The target is a DUF6438 domain-containing protein from Halanaerobium saccharolyticum.

Target sequence: MFKKISLERTACYGHCPIYKLDIFADGKVNYFGELFVRIEGFKSWQLSAESIEKLNEVIYKYDYFNIKEQMVTMMSSDSPSCITEIKMDDGRERKIKNDYGCNQWPLKLKAFENRIDKIVNSEQYVNEDE

Starting minibinder: GDAEFDRRVRETKAAAREALRLLDRYGVTPDDRQAAANIRKLLDRVENEPRSSIGRSLKYLAAIAGMAIRHMRRRAQ

This is the structural model for those sequences.
Amino acid sequence: MFKKISLERTACYGHCPIYKLDIFADGKVNYFGELFVRIEGFKSWQLSAESIEKLNEVIYKYDYFNIKEQMVTMMSSDSPSCITEIKMDDGRERKIKNDYGCNQWPLKLKAFENRIDKIVNSEQYVNEDE
Amino acid sequence: GDAEFDRRVRETKAAAREALRLLDRYGVTPDDRQAAANIRKLLDRVENEPRSSIGRSLKYLAAIAGMAIRHMRRRAQ
């Protein structure tokens, strides 16, 4: 079971949402919106037991702790990164900086990162459309 | 320490102002205009908010300013 999940989306050249989530084992989520989000600043909310369970399921399903790097064949310095850090109650810890301007990491890592946002519903504060 | 943080603030502000100067001279795309807006907003935060609260803004300002400088210098060639 996770003790803490952190997800940060960083700056790009252009219009990219910049924010950080801290998600705790008890389901508390801390959000900080920096730029290009609907809500700037700090927000906090509580996840349901179902959402906490889904977070543990996707960590396992996407095999986060065993995702392997790929040969880098492209790089751009204009792209944002998604930085994840996950600490498990069994002592495992991993931090991955997924630079979207290169192909160092497989596409499933990006899918996993997007699943975190969906499960916790960070879109309520990030998505400028709503 | 404190001296290193203060140096980073001064260097980042200088980079931000250089980026804005280059964007004013060479900027032509929607992304260039957006970068200028981003830099102005973050520079305002760094200049006007308490020192204890600007660390994240400073990091993002440095990143965007660096991107802008690189882009505009290439365009000037």

Every structure and every gain or loss we discuss comes from computed models of the complex, and none has been measured.

## Step 1: H71M

We begin with H71M, in the binder's third helix, and it comes out far behind in the prediction. His71 rests against the target's Tyr13 and Asp78 and hydrogen-bonds to that aspartate. With methionine, the binder can no longer be placed reliably. The likely lesson is that Asp78 needs a polar partner here. We keep histidine.

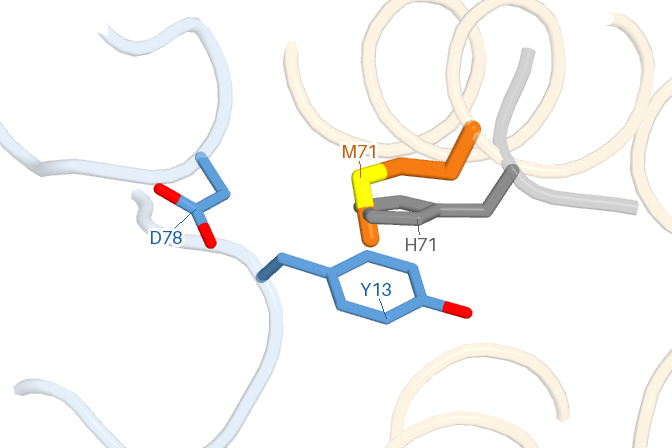
H71M beside target Tyr13 and Asp78, with the old side chain in gray, the new one in orange and target residues in blue. In every panel, a dashed line is a polar contact in that particular model; some don't hold up in repeat predictions, and the text doesn't count them.

## Step 2: R45Q

R45Q, in the second helix, is predicted to impair binding. The binder's Arg45 forms salt bridges with target Glu34 and Glu40 and hydrogen-bonds to the Glu34 backbone. Glutamine is shorter and neutral, and the variant's position on the target is uncertain. This acidic patch probably favors a positive charge, so arginine stays.

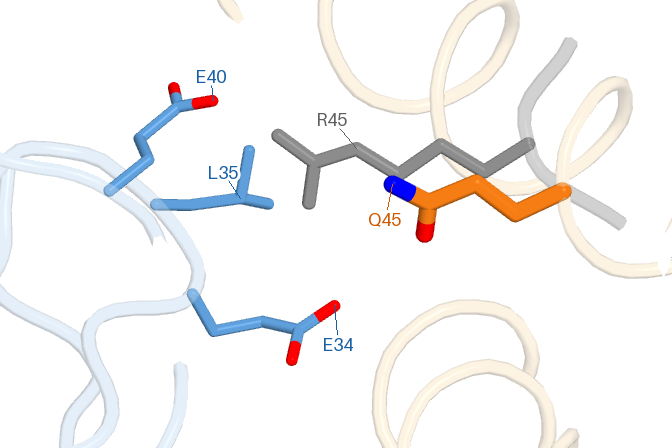
R45Q with target Glu34, Leu35 and Glu40.

## Step 3: I64F

With I64F, in the third helix, we get a large predicted gain. Where Ile64 touches target Ala11, phenylalanine reaches Leu35 and Phe36, a hydrophobic surface that plausibly suits its flat ring.

The binder's other contacts shift too. Gln34 gains a hydrogen bond to target His15, and Arg56 one to the Glu34 backbone. Meanwhile, Gln34 leaves target Phe36, and Asn38 and Lys41 leave Leu35. This design becomes the parent sequence for what follows.

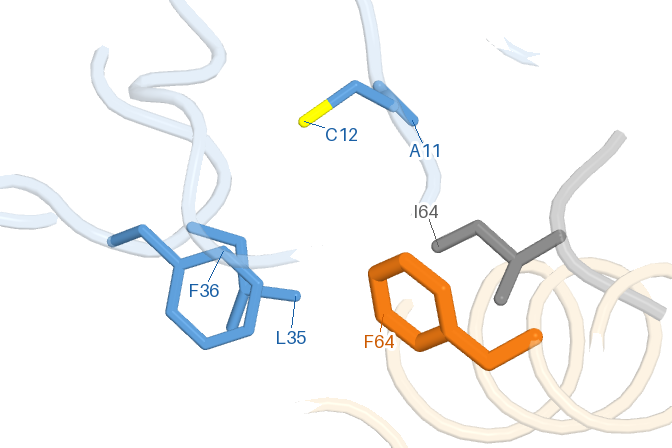
I64F with target Ala11, Cys12, Leu35 and Phe36.

## Step 4: M67Q

For M67Q, one turn farther along, the predicted effect is negative. The binder's Met67 lies against target Cys12, Tyr13 and Asp78. Glutamine keeps the tyrosine and aspartate but loses the cysteine. Although the side chains are similar in length, a polar amide probably fits here less well than methionine, which we retain.

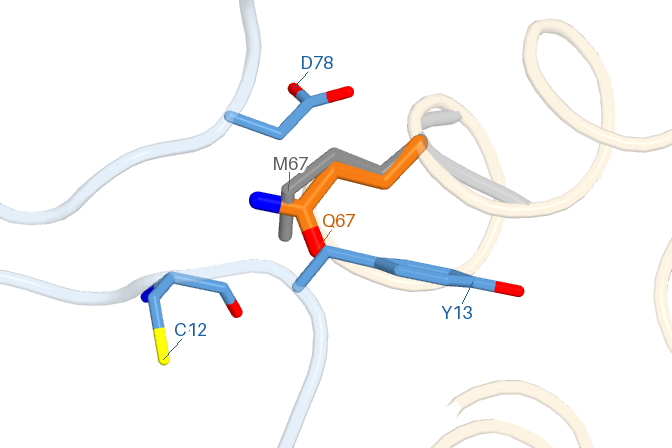
M67Q with target Cys12, Tyr13 and Asp78.

## Step 5: K59N

K59N, also in the third helix, comes out behind in the prediction. The binder's Lys59 only grazes target Glu34, and asparagine has no lasting contact, while binder Arg56 picks up a salt bridge to that glutamate. These contacts hardly explain the loss, though removing a positive charge near an acidic surface may matter. The parent sequence stands.

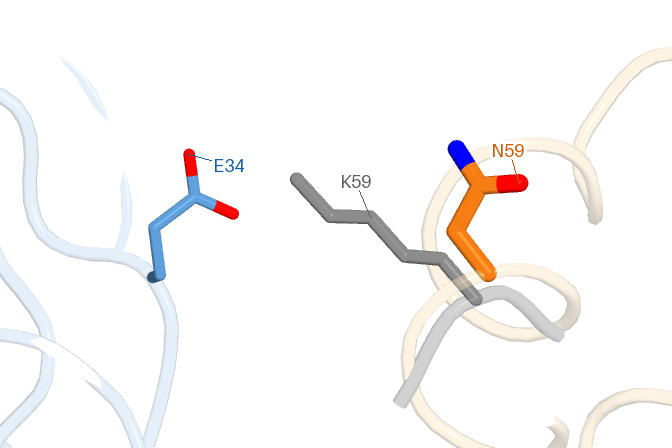
K59N near target Glu34.

## Step 6: F64L

Back at position 64, F64L gives a large predicted loss. Leucine gives up target Leu35 and Phe36 and touches Ala11, just as isoleucine did. The binder's Gln34 also loses its hold on target Gly14 and His15. Hydrophobicity alone is apparently not enough, and the reach and shape of the ring seem to count. Phenylalanine remains.

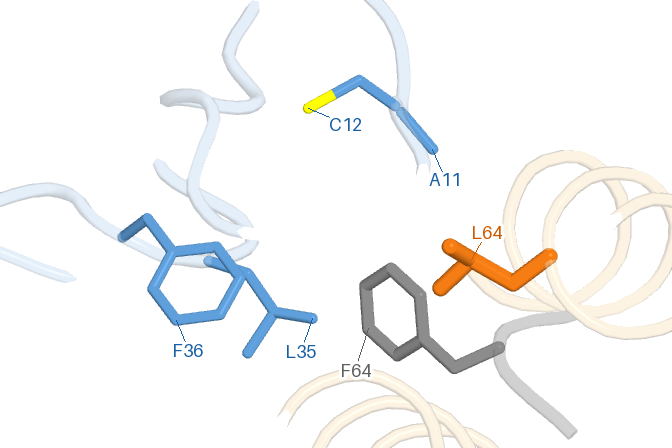
F64L with target Ala11, Cys12, Leu35 and Phe36.

## Step 7: H71R

H71R is predicted to improve binding. Histidine contacts target Tyr13 and hydrogen-bonds to Asp78. Arginine lies against both, makes a salt bridge with Asp78 and hydrogen-bonds to the backbone of target Ser77. Set beside methionine and histidine, it suggests that this spot rewards a hydrogen-bond donor, especially a long, charged one. Arg71 joins the parent sequence.

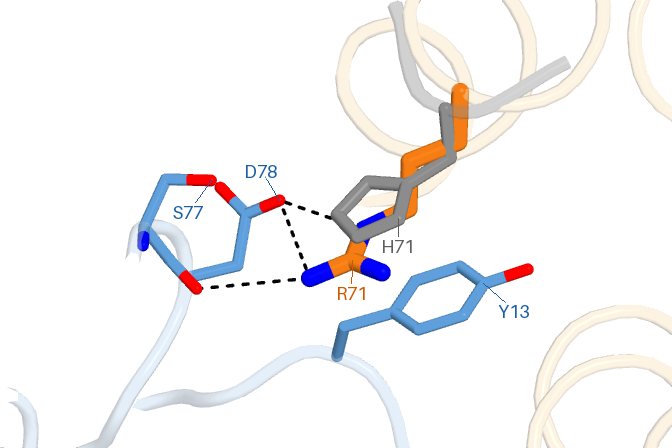
H71R with target Tyr13, Ser77 and Asp78.

## Step 8: Q34N and K59N

Together, Q34N and K59N fall far behind in the prediction. In the second helix, the binder's Gln34 touches target Gly14 and hydrogen-bonds to His15, whereas the shorter asparagine only brushes His15. Position 59 again loses its faint contact with target Glu34. The binder's Asn38 and Arg56 also lose hydrogen bonds to the target's backbone.

K59N was already unfavorable in an earlier parent sequence, so we cannot put the whole loss on Q34N. Neither change is kept.

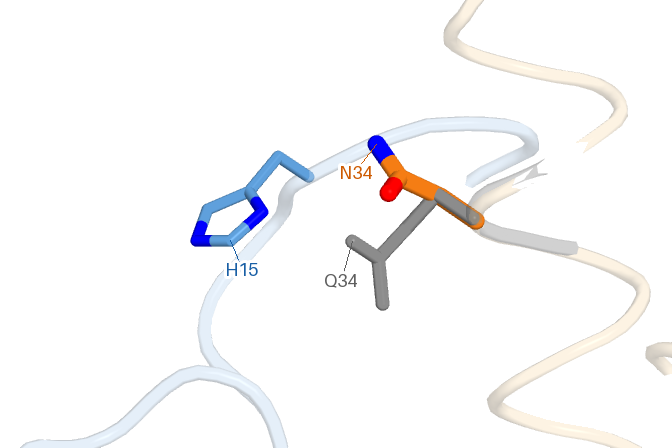
Q34N near target His15, with the old binder superimposed on the new pose.

## Step 9: S53E

S53E leaves the prediction essentially unchanged. The position lies in a binder loop, where neither serine nor glutamate makes lasting contact with the target. That distance probably explains why the added charge is tolerated. We continue with serine.

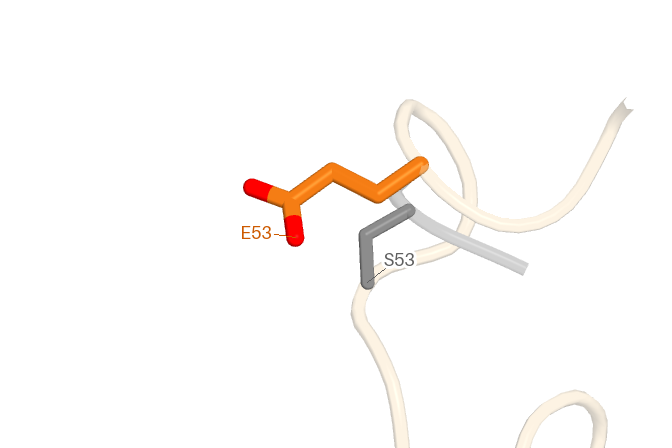
S53E, with no target residue close enough to be drawn.

## Step 10: N38D and K41M

The pair N38D and K41M, both in the second helix, brings a predicted gain. The binder's Asn38 hydrogen-bonds to the backbone of target Gly14. Aspartate bonds to target His15 instead and stays against Phe36. At position 41, a lysine with no lasting contact gives way to a methionine that grazes Phe36, and binder Phe64 now touches target Ala11 as well.

This step alone cannot tell us which change matters. Both enter the parent sequence.

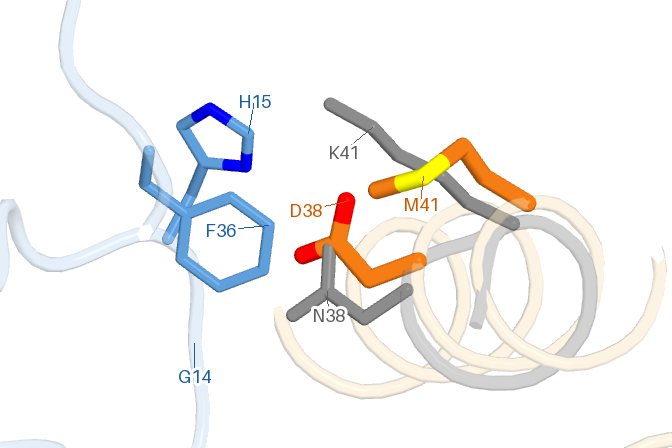
N38D and K41M with target Gly14, His15 and Phe36.

## Step 11: Q34G and L42Q

When Q34G is combined with L42Q, the predicted effect is strongly negative. In the parent sequence, Gln34 hydrogen-bonds to target His15, and Leu42 sits against target Leu35. The variant has no dependable placement on the target. Glycine removes a side chain and tends to weaken helices, while glutamine puts a polar group at a hydrophobic contact. Either could be responsible, and we discard both.

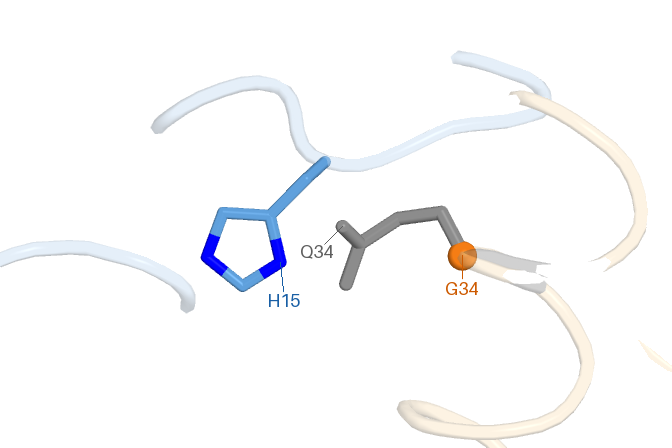
Q34G near target His15, with the variant superimposed on the earlier design's pose.

## Step 12: D38N

Reversing one earlier change with D38N makes no real difference to the prediction. The binder's residue 38 trades its hydrogen bond to target His15 for one to the Gly14 backbone, and still touches Phe36. Binder Gln34 loses its own bond to His15, while Met41 settles against Phe36.

Since either residue serves at 38, the gain in step 10 probably owes more to K41M, perhaps because methionine suits the neighboring aromatic ring. The parent sequence keeps Asp38.

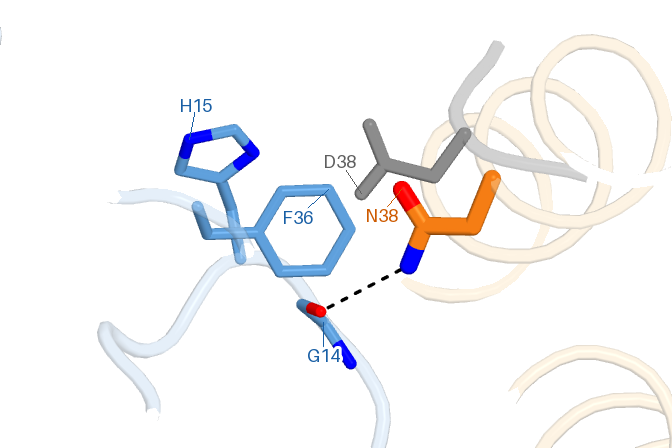
D38N with target Gly14, His15 and Phe36.

## Step 13: R56K and K59R

Swapping basic residues in the third helix, R56K with K59R, is about neutral in the prediction. Like arginine, the binder's Lys56 hydrogen-bonds to the backbone of target Glu34 and forms a salt bridge with Glu40. Arg59 preserves the salt bridge that Lys59 now makes with Glu34. Charge seems to matter more here than which residue supplies it, and we carry neither change forward.

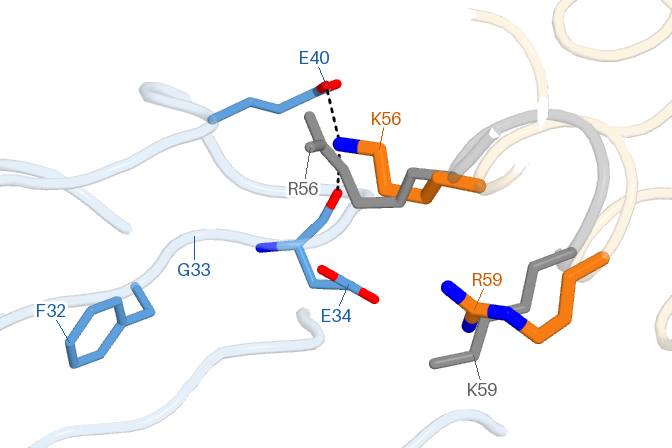
R56K and K59R with target Phe32, Gly33, Glu34 and Glu40.

## Step 14: A63L

A63L comes out ahead in the prediction. In the third helix, the binder's Ala63 has no steady partner on the target. Leucine just reaches target Ala11, and binder Asp38 gains some packing against His15. Such light contacts explain little, although leucine may help fill space beside binder Phe64. We take Leu63 into the parent sequence.

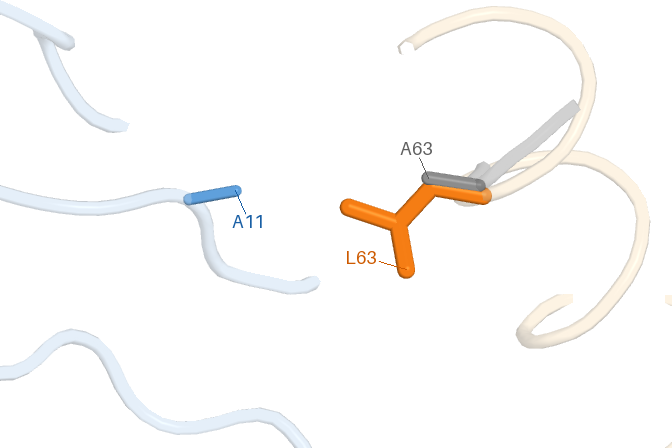
A63L near target Ala11.

## Step 15: M72A

With M72A, near the end of the third helix, the prediction stays about level. The binder's Met72 only skims target Tyr13, and alanine loses that contact. Binder Arg71 also drops its hydrogen bond to the backbone of target Ser77, while Arg56 picks up Phe32. Position 72 appears peripheral, and we leave it as methionine.

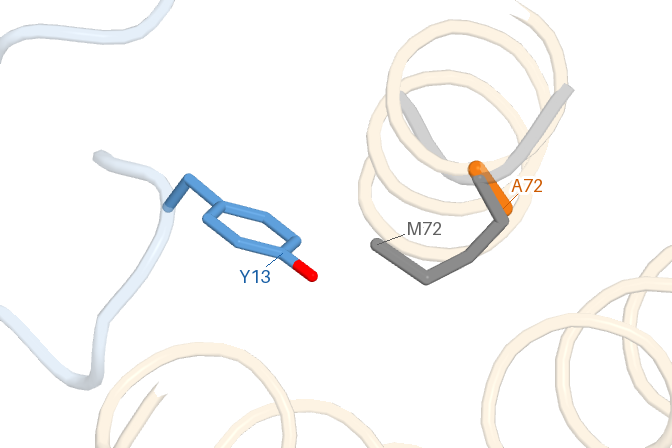
M72A near target Tyr13.

## Step 16: D32F and F64W

D32F with F64W is predicted to impair binding substantially. In the second helix, the binder's Asp32 hydrogen-bonds to target Tyr13, and phenylalanine finds no lasting contact in its place. Trp64 keeps target Ala11 and Phe36 but exchanges Leu35 for Tyr13 and Gly14. The binder's Asp31 and Ala35 come off Tyr13, and Gln34 loses its bond to His15.

The larger ring may crowd this target loop, or the missing Asp32 hydrogen bond may loosen it. We cannot separate the two, and neither change stays.

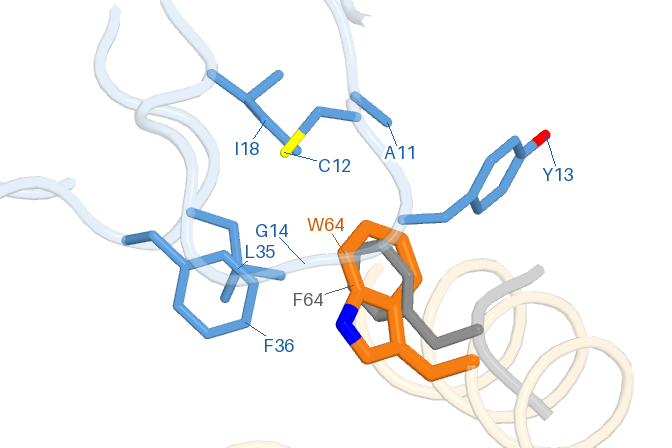
F64W with target Ala11, Cys12, Tyr13, Gly14, Ile18, Leu35 and Phe36.

## Step 17: A35Q

A35Q, in the second helix, gives neither a predicted gain nor a loss. Like the binder's Ala35, glutamine rests against target Tyr13, and it adds a hydrogen bond to the Gly14 backbone. That bond may only repay the cost of stripping water from a flexible polar side chain. Alanine stays.

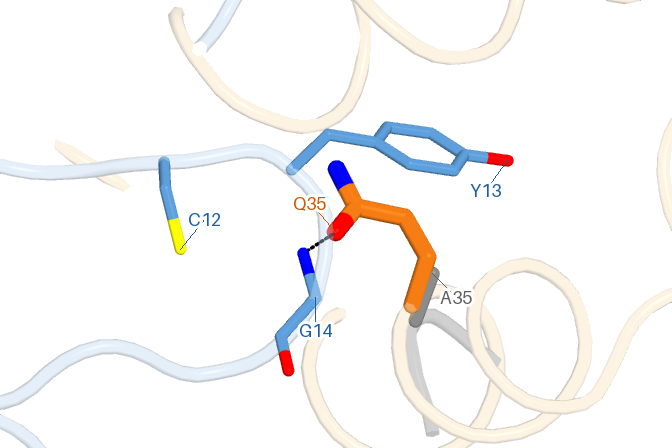
A35Q with target Cys12, Tyr13 and Gly14.

## The resulting design

The best design overall is the one from step 14, carrying N38D, K41M, A63L, I64F and H71R. It comes out far ahead of the starting minibinder in the prediction, with a confidently modelled interface.

Its sequence is: GDAEFDRRVRETKAAAREALRLLDRYGVTPDDRQAAADIRMLLDRVENEPRSSIGRSLKYLALFAGMAIRRMRRRAQ

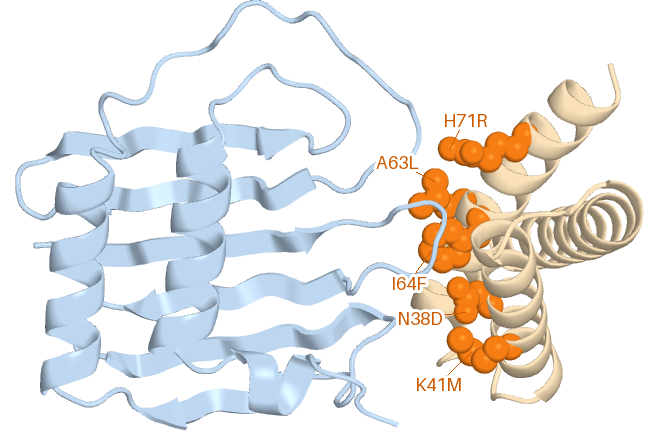
The final complex, with the target in pale blue, the binder in pale orange and side chains that differ from the start as orange spheres.

## What this target wants

At the center, the predictions favor phenylalanine at binder position 64, against target Ala11, Leu35 and Phe36. Methionine at 41, leucine at 63 and methionine at 67 are favored around it. The binder's Leu42 and Tyr60 also cover target Leu35, though neither was changed alone.

At the acidic patches, they favor positive side chains: binder Arg45, Arg56 and Lys59 facing target Glu34 and Glu40, and Arg71 facing Asp78, beside the untested Arg70. Arginine and lysine can trade places at 56 and 59.

Along the target loop holding Tyr13 and His15, the modelled hydrogen bonds come from binder Asp32, Gln34 and Asp38, with asparagine serving equally at 38. The case for keeping Asp32 and Gln34 rests on paired changes. Binder positions 35, 53 and 72 tolerate the substitutions tried.

Finally, the predictions argue against leucine or isoleucine at binder position 64, glutamine at 67, methionine at 71, and neutral amides at 45 or 59. Tryptophan at 64 also calls for caution, though we see it only alongside another change.